Engineer: The target is a polymer-forming cytoskeletal protein from Methanosarcinaceae: MDKRFIKYHPETNTYIVRRKAFFEESVRIDGNMIIGSGANFWKDLEVTGSLELGKASLVKGSVKAGDALISTRCEIRGNVDVGHNLTMLDNVEVAGHAICGNQMSIRPGCKVSFAKAEKALELVGKVDIKEIESGTKLIVRSDM

The starting binder is a nanobody: EVQLVESGGGLVQAGGSLRLSCVASGINSDFDFTAWYRQPPGNERDWVATISHILTKGADSVKGRFTVSRDNAKNTLYLQMNSLEPEDTATYYCWDLMADIWGQGTLVTVSS

In silico complex, binder last:
């Protein structure tokens, strides 16, 4: 794992990735990860704990996490698989599927090919989702 | 440029309560990953609590007594300290780990 861009906070088992960091290889960590804006992952990103992906970051592969917040204008070219809760902020694009084991919240301007949340899928404002799994509990809110 | 300013410290009797504030100023005030630390007199800084957008965790020594929270509208991070003990006497610091910026600290003295 390329440590040039990473700080570690042992008290919370959290890795902090600086803004505009880039990684040419898949990143896999056992813990939590907080990523600054504009980071660039050329392959997969896997975090066993919670993942916070900073604004305008790119993942060319897929994302896997226990819980995830994907910030405004992030682009995931693969899939997003989250064990529990997944939040996508404004204008996030996921080229593949977005699946989580609990609740999913998708804010305005997001694009997702397939969405599945085991407990509930909340959509805020205008979102572009090609498919939602049949039987998914859906909550629709206006963007206030 | 981000600046952090702690306030709310002071002298309090054992069993009492205080609420510390950490006010961020500057363009980037997201509190992406922020922590409270404390430095008891003559000792090293000890971790107290951490908050991010998903995570909230506190040290075992303050569990159940201290609560970290934030008010994004006010660009303020709080540390609510209840059931204070003399061992909680320290200078309390706010740290933005993403920006690597510390505040100047606020002194808390707990008397018996």
């Amino acid at each position: 794992m390329d440590k040039r861009f990473i700080k570690y906070h042992p008290e919370t088992n959290t890795y902090i990735v600086r803004r505009k960091a880039f990684f040419e290889e898949s990143v896999r960590i056992d813990g939590n990860m907080i990523i600054g804006s504009g980071a660039n992952f050329w392959k997969d990103l896997e975090v066993t704990g919670s993942l916070e992906l900073g604004k305008a970051s790119l993942v060319k592969g897929s994302v896997k996490a226990g819980d995830a917040l994907i910030s405004t204008r992030c682009e995931i070219r693969g899939n997003v698989d989250v064990g529990h809760n997944l939040t996508m902020l404004d204008n996030v694009e996921v080229a593949g599927h977005a699946i989580c084991g609990n609740q999913m919240s998708i804010r305005p301007g997001c694009k997702v090919s397939f969405a599945k949340a085991e407990k509930a899928l909340e959509l805020v404002g205008k979102v572009d989702i090609k498919e939602i799994e049949s039987g998914t509990k859906l909550i629709v809110r206006s963007d206030m | 440029e981000v600046q952090l300013v702690e306030s709310g410290g002071g002298l309090v009797q054992a069993g009492g309560s205080l609420r510390l504030s950490c006010v961020a100023s500057g363009i980037n005030s997201d509190f992406d990953f922020t922590a409270w630390y404390r430095q008891p007199p003559g000792n090293e800084r000890d971790w107290v609590a951490t908050i991010s957008h998903i995570l909230t965790k506190g040290a075992d020594s303050v569990k159940g007594r201290f609560t970290v929270s934030r008010d994004n509208a006010k660009n303020t991070l709080y540390l609510q300290m209840n059931s204070l003990e003399p061992e909680d006497t320290a200078t309390y610091y706010c740290w933005d780990l993403m920006a690597d910026i510390w505040g100047q600290g606020t002194l808390v003295t707990v008397s018996s």

Where does it sit?

Analyst: Mainly across the target's strands, with residues numbered sequentially along each chain rather than by an antibody scheme. Binder Phe33 and Met98 cover target Ile16 and Ile34, and CDR2 lies along target Glu52 and Leu69. Binder Asp30 and Asp100 pair with target Lys55 and Lys7, respectively. Every structure and outcome here is a computed prediction, untested by experiment.

Engineer: Is Ser52Asn, in CDR2, an improvement or a regression over the starting baseline?

Analyst: A predicted regression. The serine hydrogen-bonds to target Glu52, whereas asparagine loses that bond and rests against target Ile34. The longer side chain probably places its polar group poorly.

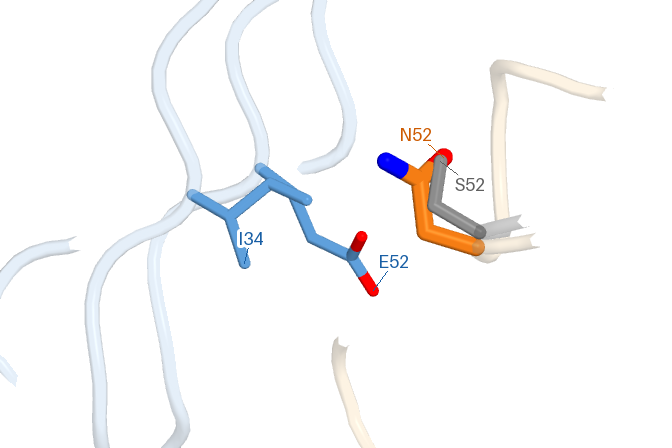
Ser52Asn beside target Ile34 and Glu52, with the old side chain gray, the new one orange and target residues blue. Here and below, any dashes link polar atoms that lie close in one sampled model; some don't hold up in repeat predictions, and the text doesn't count them.

Engineer: What's your verdict on Phe33Tyr/Leu55His/Met98Phe: a help, a hindrance or neither?

Analyst: A large hindrance, as modelled. In CDR1, Tyr33 keeps its packing and adds hydrogen bonds to target Thr12 and Thr14. In CDR3, Phe98 keeps methionine's partners and adds target Ile35. In CDR2, however, His55 leaves target Asn32, and neighbouring binder Ile54 loses some packing. This variant alone can't assign the blame.

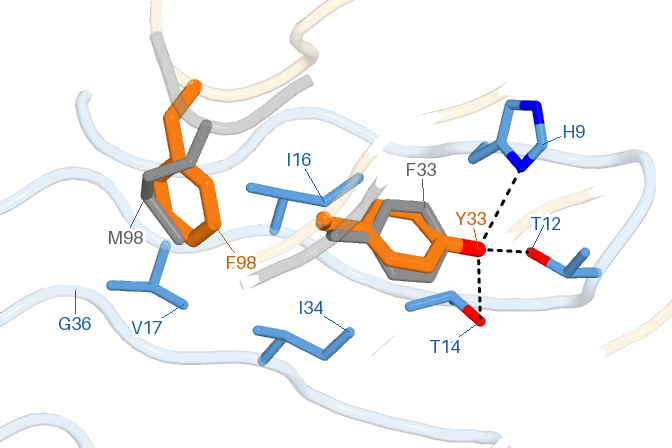
Met98Phe and Phe33Tyr with target His9, Thr12, Thr14, Ile16 and Ile34.

Engineer: Does His53Pro, in CDR2, push affinity up or down?

Analyst: Down, in the prediction. Histidine packs against target Glu52 and Leu69 and makes a backbone hydrogen bond to that glutamate. Proline retains only the Glu52 packing, and binder Ser52 and Ile54 lose their bonds to it too. Proline's rigid backbone, which has no amide hydrogen, probably disrupts the pairing.

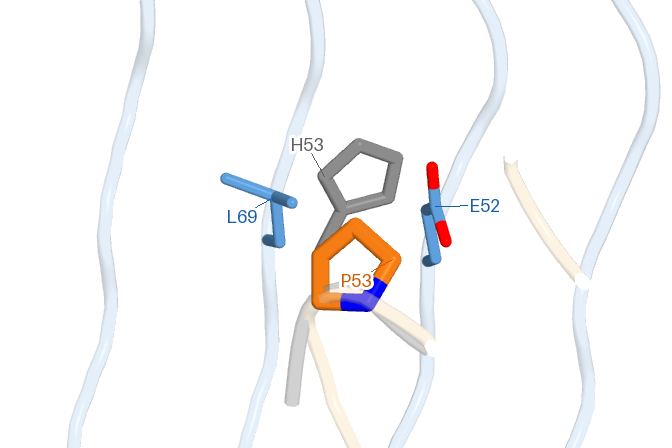
His53Pro near target Glu52 and Leu69.

Engineer: Is Met98Pro worse at binding than the baseline?

Analyst: Yes, it's predicted to be far worse. Methionine stretches across target Ile16, Ile34 and Gly36, while proline reaches only Ile16. That likely uncovers a hydrophobic patch, and may also constrain CDR3.

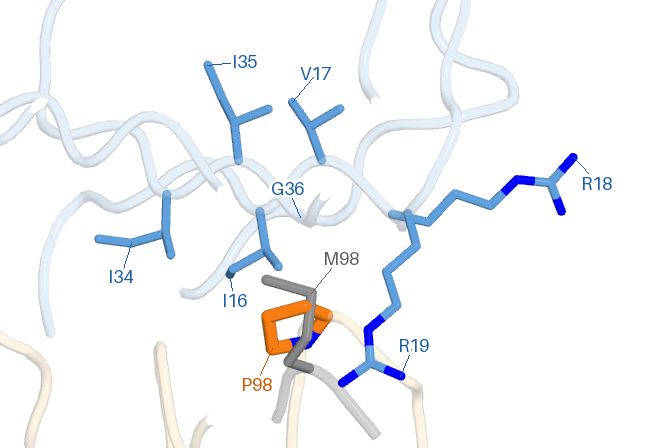
Met98Pro with target Ile16, Ile34, Gly36 and nearby residues.

Engineer: Is Phe33Tyr alone an improvement or a regression?

Analyst: Neither; it's predicted to perform on par. The ring still packs against target His9, Thr14, Ile16 and Ile34. Tyrosine adds hydrogen bonds to target His9 and Thr12, while binder Lys57 loses its bond to the backbone of target Glu11. The earlier triple's loss therefore probably involves its other substitutions.

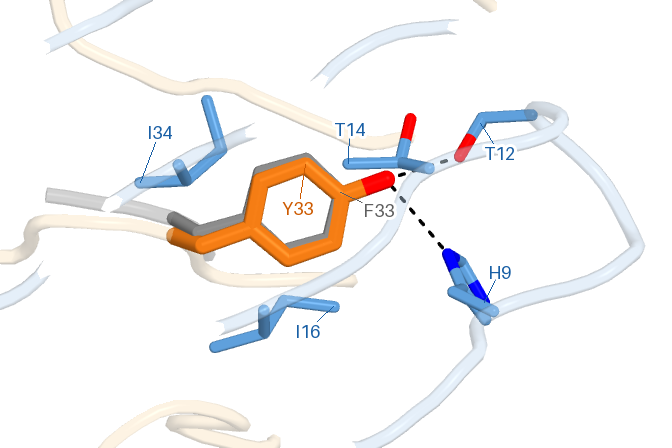
Phe33Tyr among target His9, Thr12, Thr14, Ile16 and Ile34.

Engineer: Does Asp30Glu/Ser52Thr/Ile54Leu help or hinder?

Analyst: Neither, really, as computed. In CDR1, Glu30 only grazes target Lys55, giving up the salt bridge. Thr52 keeps a hydroxyl bonded to target Glu52 and adds packing on target Ile34, while Leu54 keeps isoleucine's contacts. Gains and losses could be cancelling.

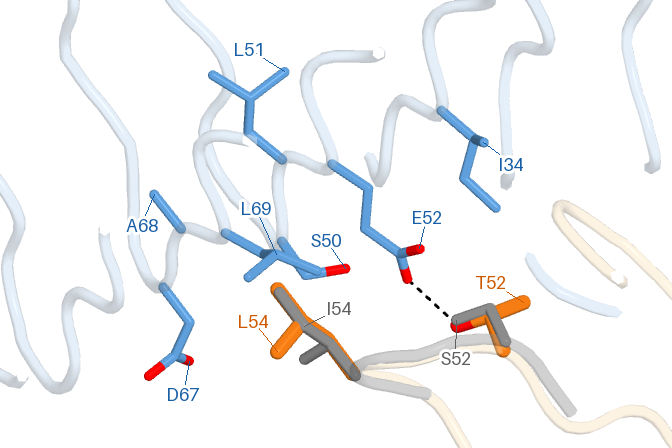
Ile54Leu and Ser52Thr with target Ile34, Ser50, Glu52 and Leu69.

Engineer: Which way does Asp32Pro/Ile54Leu/Leu97Val move affinity?

Analyst: Neither direction, the prediction suggests. In CDR1, Pro32 drops contacts that were already faint. Leu54 loses target Asp67 but keeps its other partners. In CDR3, the shorter Val97 stays on target Ile16, leaves His9 and gains a backbone hydrogen bond to Lys7.

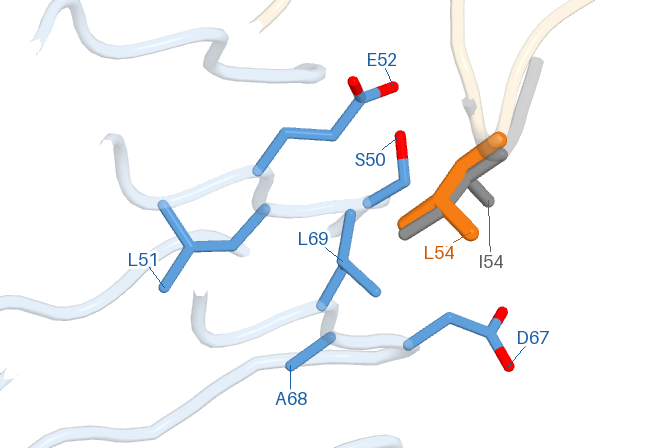
Ile54Leu with target Ser50, Glu52, Asp67, Ala68 and Leu69.

Engineer: Does Ser52Phe bind worse than the baseline?

Analyst: Yes, much worse in the model. The ring reaches target Thr14 and Ile34 but cannot replace serine's hydrogen bond to target Glu52. Binder Phe33 also loses its packing on target His9, Thr14 and Ile16, which suggests the new ring crowds it out.

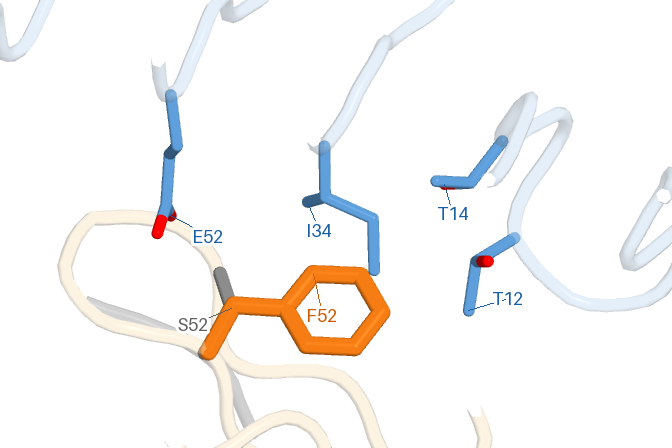
Ser52Phe with target Thr12, Thr14, Ile34 and Glu52.

Engineer: And Ile54Leu by itself: improvement or regression?

Analyst: A predicted improvement, and it becomes the baseline. Leucine keeps the backbone bond to target Glu52 and the packing on Ser50, Glu52, Ala68 and Leu69, while leaving Asp67. Elsewhere, binder Thr50 takes over target His9 from framework residues Tyr37 and Trp47. Leucine's different branching may seat the binder better, though the contacts don't settle why. Its companions in the earlier triples may have masked the benefit.

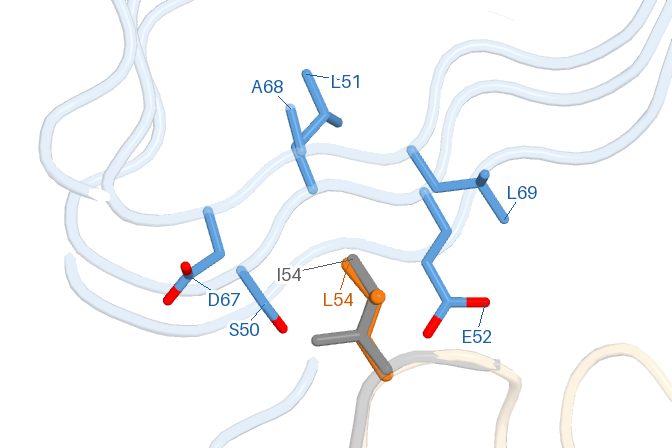
Ile54Leu beside target Ser50, Glu52, Asp67, Ala68 and Leu69.

Engineer: What's the verdict on Asp100Tyr, in CDR3?

Analyst: Neither help nor hindrance is predicted. The salt bridge to target Lys7 gives way to packing against it, and binder Leu97 gains contact with target Ile16. Lysine's long hydrocarbon stem can support a ring, which may offset the lost charge pair.

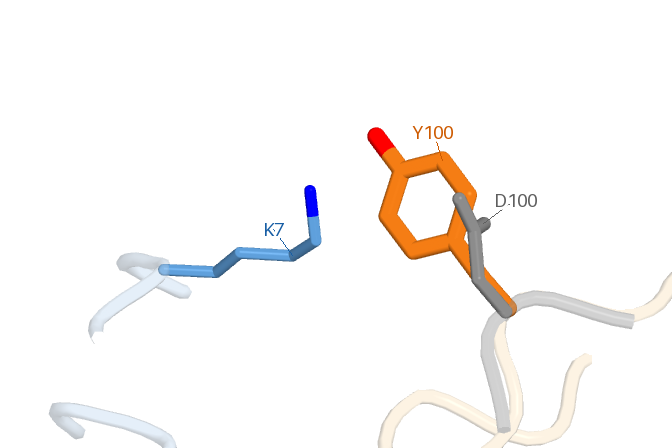
Asp100Tyr next to target Lys7.

Engineer: Does Leu54Trp raise or lower affinity?

Analyst: It lowers predicted affinity sharply. Tryptophan keeps the backbone bond and packing at target Glu52 and still touches Leu69, but loses Ser50 and Ala68. Binder Leu55 comes off target Asn32, and binder Thr50 loses its bond to target His9. The ring seems too bulky to sit where leucine does.

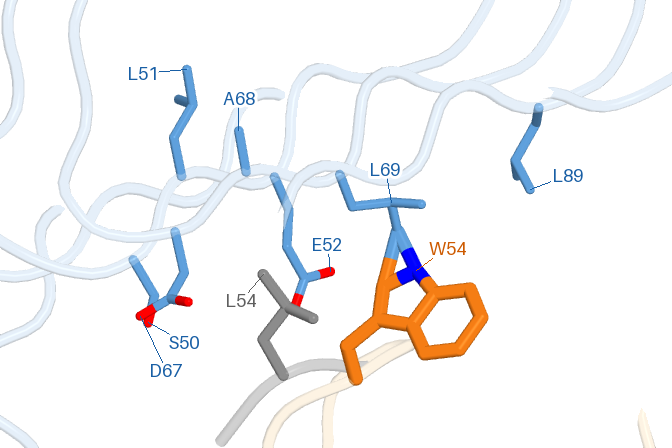
Leu54Trp with target Ser50, Glu52, Ala68, Leu69 and Leu89.

Engineer: Is Ser52Asp worse than the baseline?

Analyst: Yes, far worse by prediction. Aspartate touches target Ile34 and Glu52, but replaces a hydrogen bond to that glutamate with a nearby negative charge. Repulsion probably unsettles CDR2, since binder Leu54 loses target Ala68 and binder Leu55 loses target Asn32.

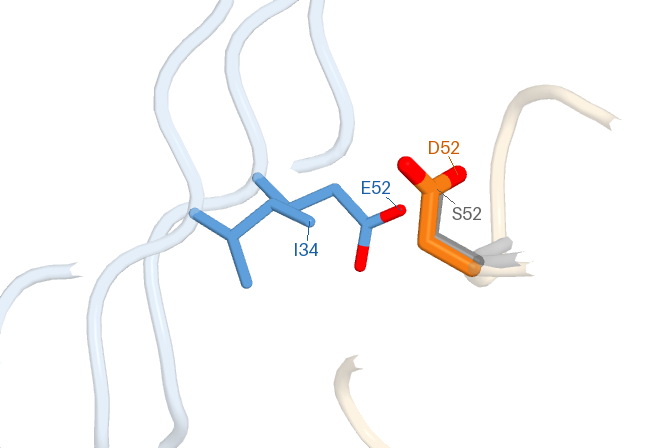
Ser52Asp close to target Ile34 and Glu52.

Engineer: Is Asp30Tyr an improvement or a regression?

Analyst: Neither; it's modelled as on par. In this baseline the aspartate only brushes target Lys55, and tyrosine does the same, so little seems at stake. Binder Asp32 gains a salt bridge to target Arg19 without a clear overall benefit.

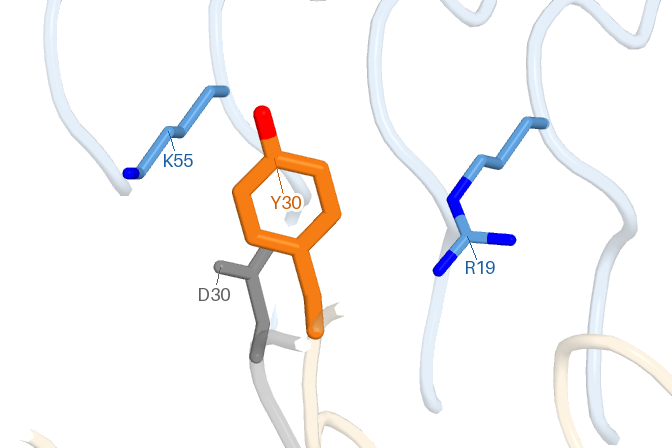
Asp30Tyr near target Arg19 and Lys55.

Engineer: Is Ser29Glu/Phe33Ile/Trp95Tyr a help or a hindrance?

Analyst: A predicted help, and all three substitutions join Leu54 in the baseline. Binder Ser29 in CDR1 and Trp95 in CDR3 have no lasting target contact, whereas Glu29 packs against target Arg19 and Tyr95 hydrogen-bonds to target Lys7. The smaller Ile33 keeps target Ile16 and Ile34 but releases His9 and Thr14.

Binder Asp32 also pairs with target Arg19, and binder Leu97 gains Ile16 packing and a backbone bond to Lys7 on the target. Both loops may fit more closely, but no single substitution can take the credit.

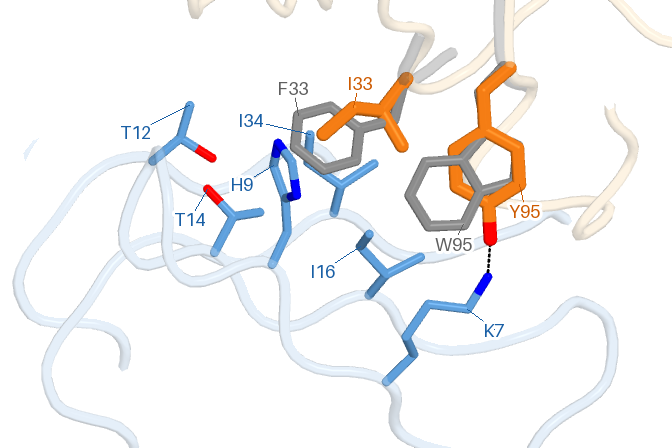
Phe33Ile and Trp95Tyr with target Lys7, His9, Thr14, Ile16 and Ile34.

Engineer: Does Asp32Tyr push affinity up or down?

Analyst: Neither way, as computed. The salt bridge to target Arg19 goes, but the ring packs against target Ile34, Gly36 and Gly54, and tyrosine hydrogen-bonds to the backbone of target Ser37. It looks like an even trade.

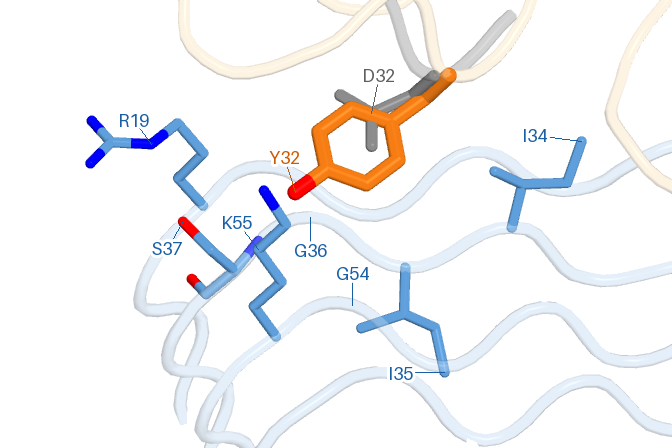
Asp32Tyr with target Arg19, Ile34, Gly36, Ser37 and Gly54.

Engineer: Is Leu97Lys worse at binding?

Analyst: Yes, it's expected to be worse. Lysine still packs on target His9 and Ile16 and adds a hydrogen bond to His9, but the backbone bond to target Lys7 disappears. Binder Thr50 also loses its hold on target His9, so lysine may be competing for that partner while bringing charge to a partly hydrophobic spot.

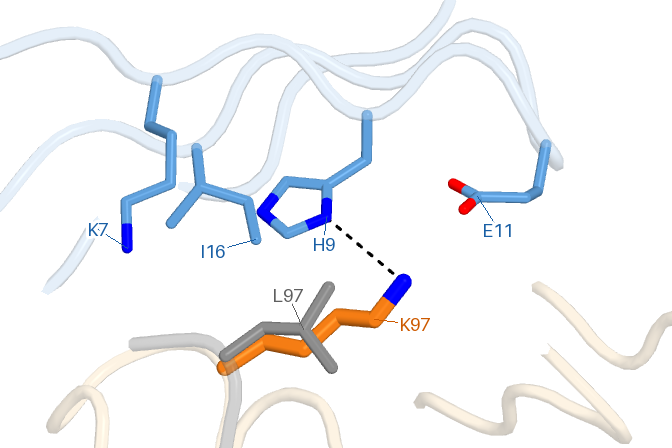
Leu97Lys with target Lys7, His9, Glu11 and Ile16.

Engineer: Is Glu29Gln an improvement or a regression?

Analyst: Neither; predicted binding is comparable. Glutamine loses the packing against target Arg19 and finds no stable replacement. That suggests the charge and contact at binder position 29 contribute little to the earlier triple's gain.

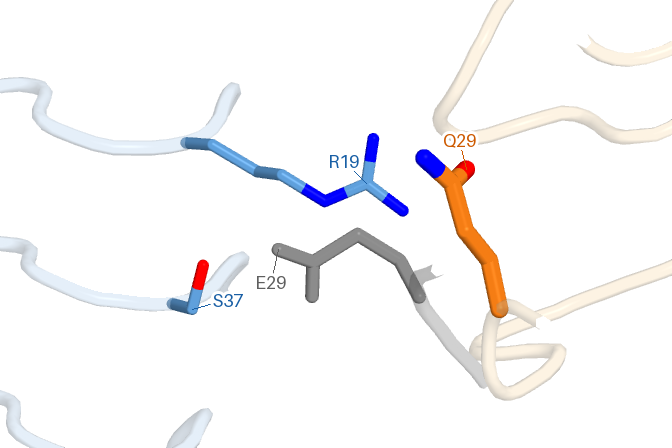
Glu29Gln near target Arg19 and Ser37.

Engineer: What's your verdict on Asp32Gln/His53Asn/Leu55Ile?

Analyst: Neither help nor hindrance, in the model. Gln32 trades the salt bridge with target Arg19 for a hydrogen bond to the backbone of target Ile35. Asn53 preserves histidine's bonds to target Glu52 and its packing on Leu69. Ile55 stays on target Asn32 and adds Thr12, while binder Met98 loses target Val17. The main CDR2 contacts survive, which may explain the tolerance.

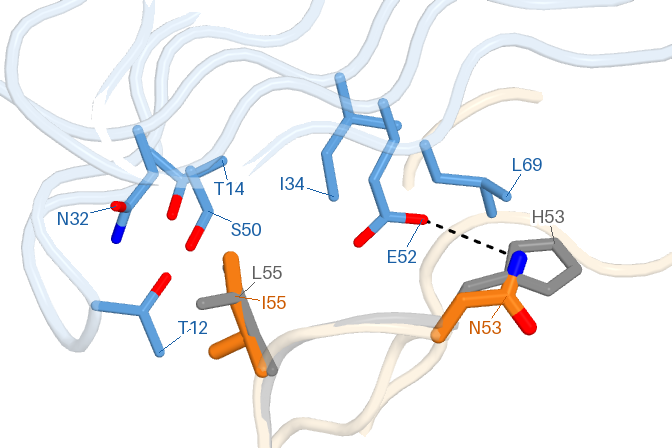
Leu55Ile and His53Asn with target Thr12, Asn32, Glu52 and Leu69.

Engineer: Which design comes out best overall?

Analyst: The one carrying Ser29Glu/Phe33Ile/Ile54Leu/Trp95Tyr. It is predicted to bind far better than the start, with a confidently modelled interface.

Its sequence is: EVQLVESGGGLVQAGGSLRLSCVASGINEDFDITAWYRQPPGNERDWVATISHLLTKGADSVKGRFTVSRDNAKNTLYLQMNSLEPEDTATYYCYDLMADIWGQGTLVTVSS

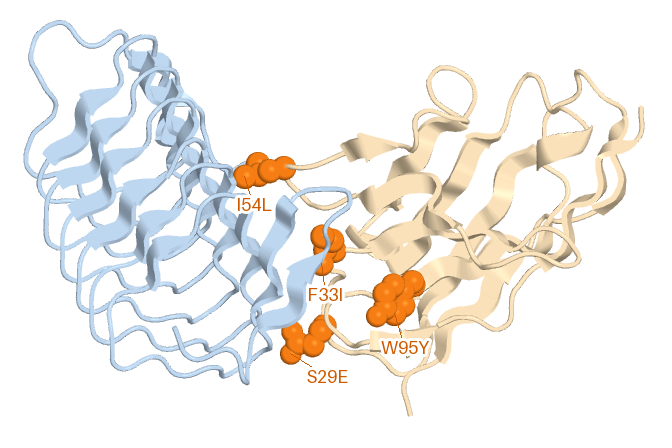
The whole final complex, with the target pale blue, the binder pale orange and the side chains that differ from the start as orange spheres.

Engineer: So what does this target want from a binder?

Analyst: The predictions favor a CDR2 anchored on target Glu52. That means a small hydroxyl side chain at binder position 52, backbone hydrogen bonds from positions 53 and 54, and leucine at 54 against target Ser50, Ala68 and Leu69. Binder Leu55 rests on target Asn32 alongside.

They also favor hydrophobic cover for target Ile16 and Ile34, supplied by binder Ile33, Leu97 and the long, flexible Met98. In the best design, binder Thr50 bonds to target His9, and binder Tyr95 and the Leu97 backbone bond to target Lys7. Binder positions 29, 30, 32 and 100 are more forgiving, as each gives up its negative charge with little predicted effect.

The substitutions to avoid, on these predictions, are asparagine, aspartate or phenylalanine at binder position 52, proline at 53 or 98, tryptophan at 54 and lysine at 97. Extra hydrogen bonds or bulk seem to bring little when they displace a neighbour's contacts.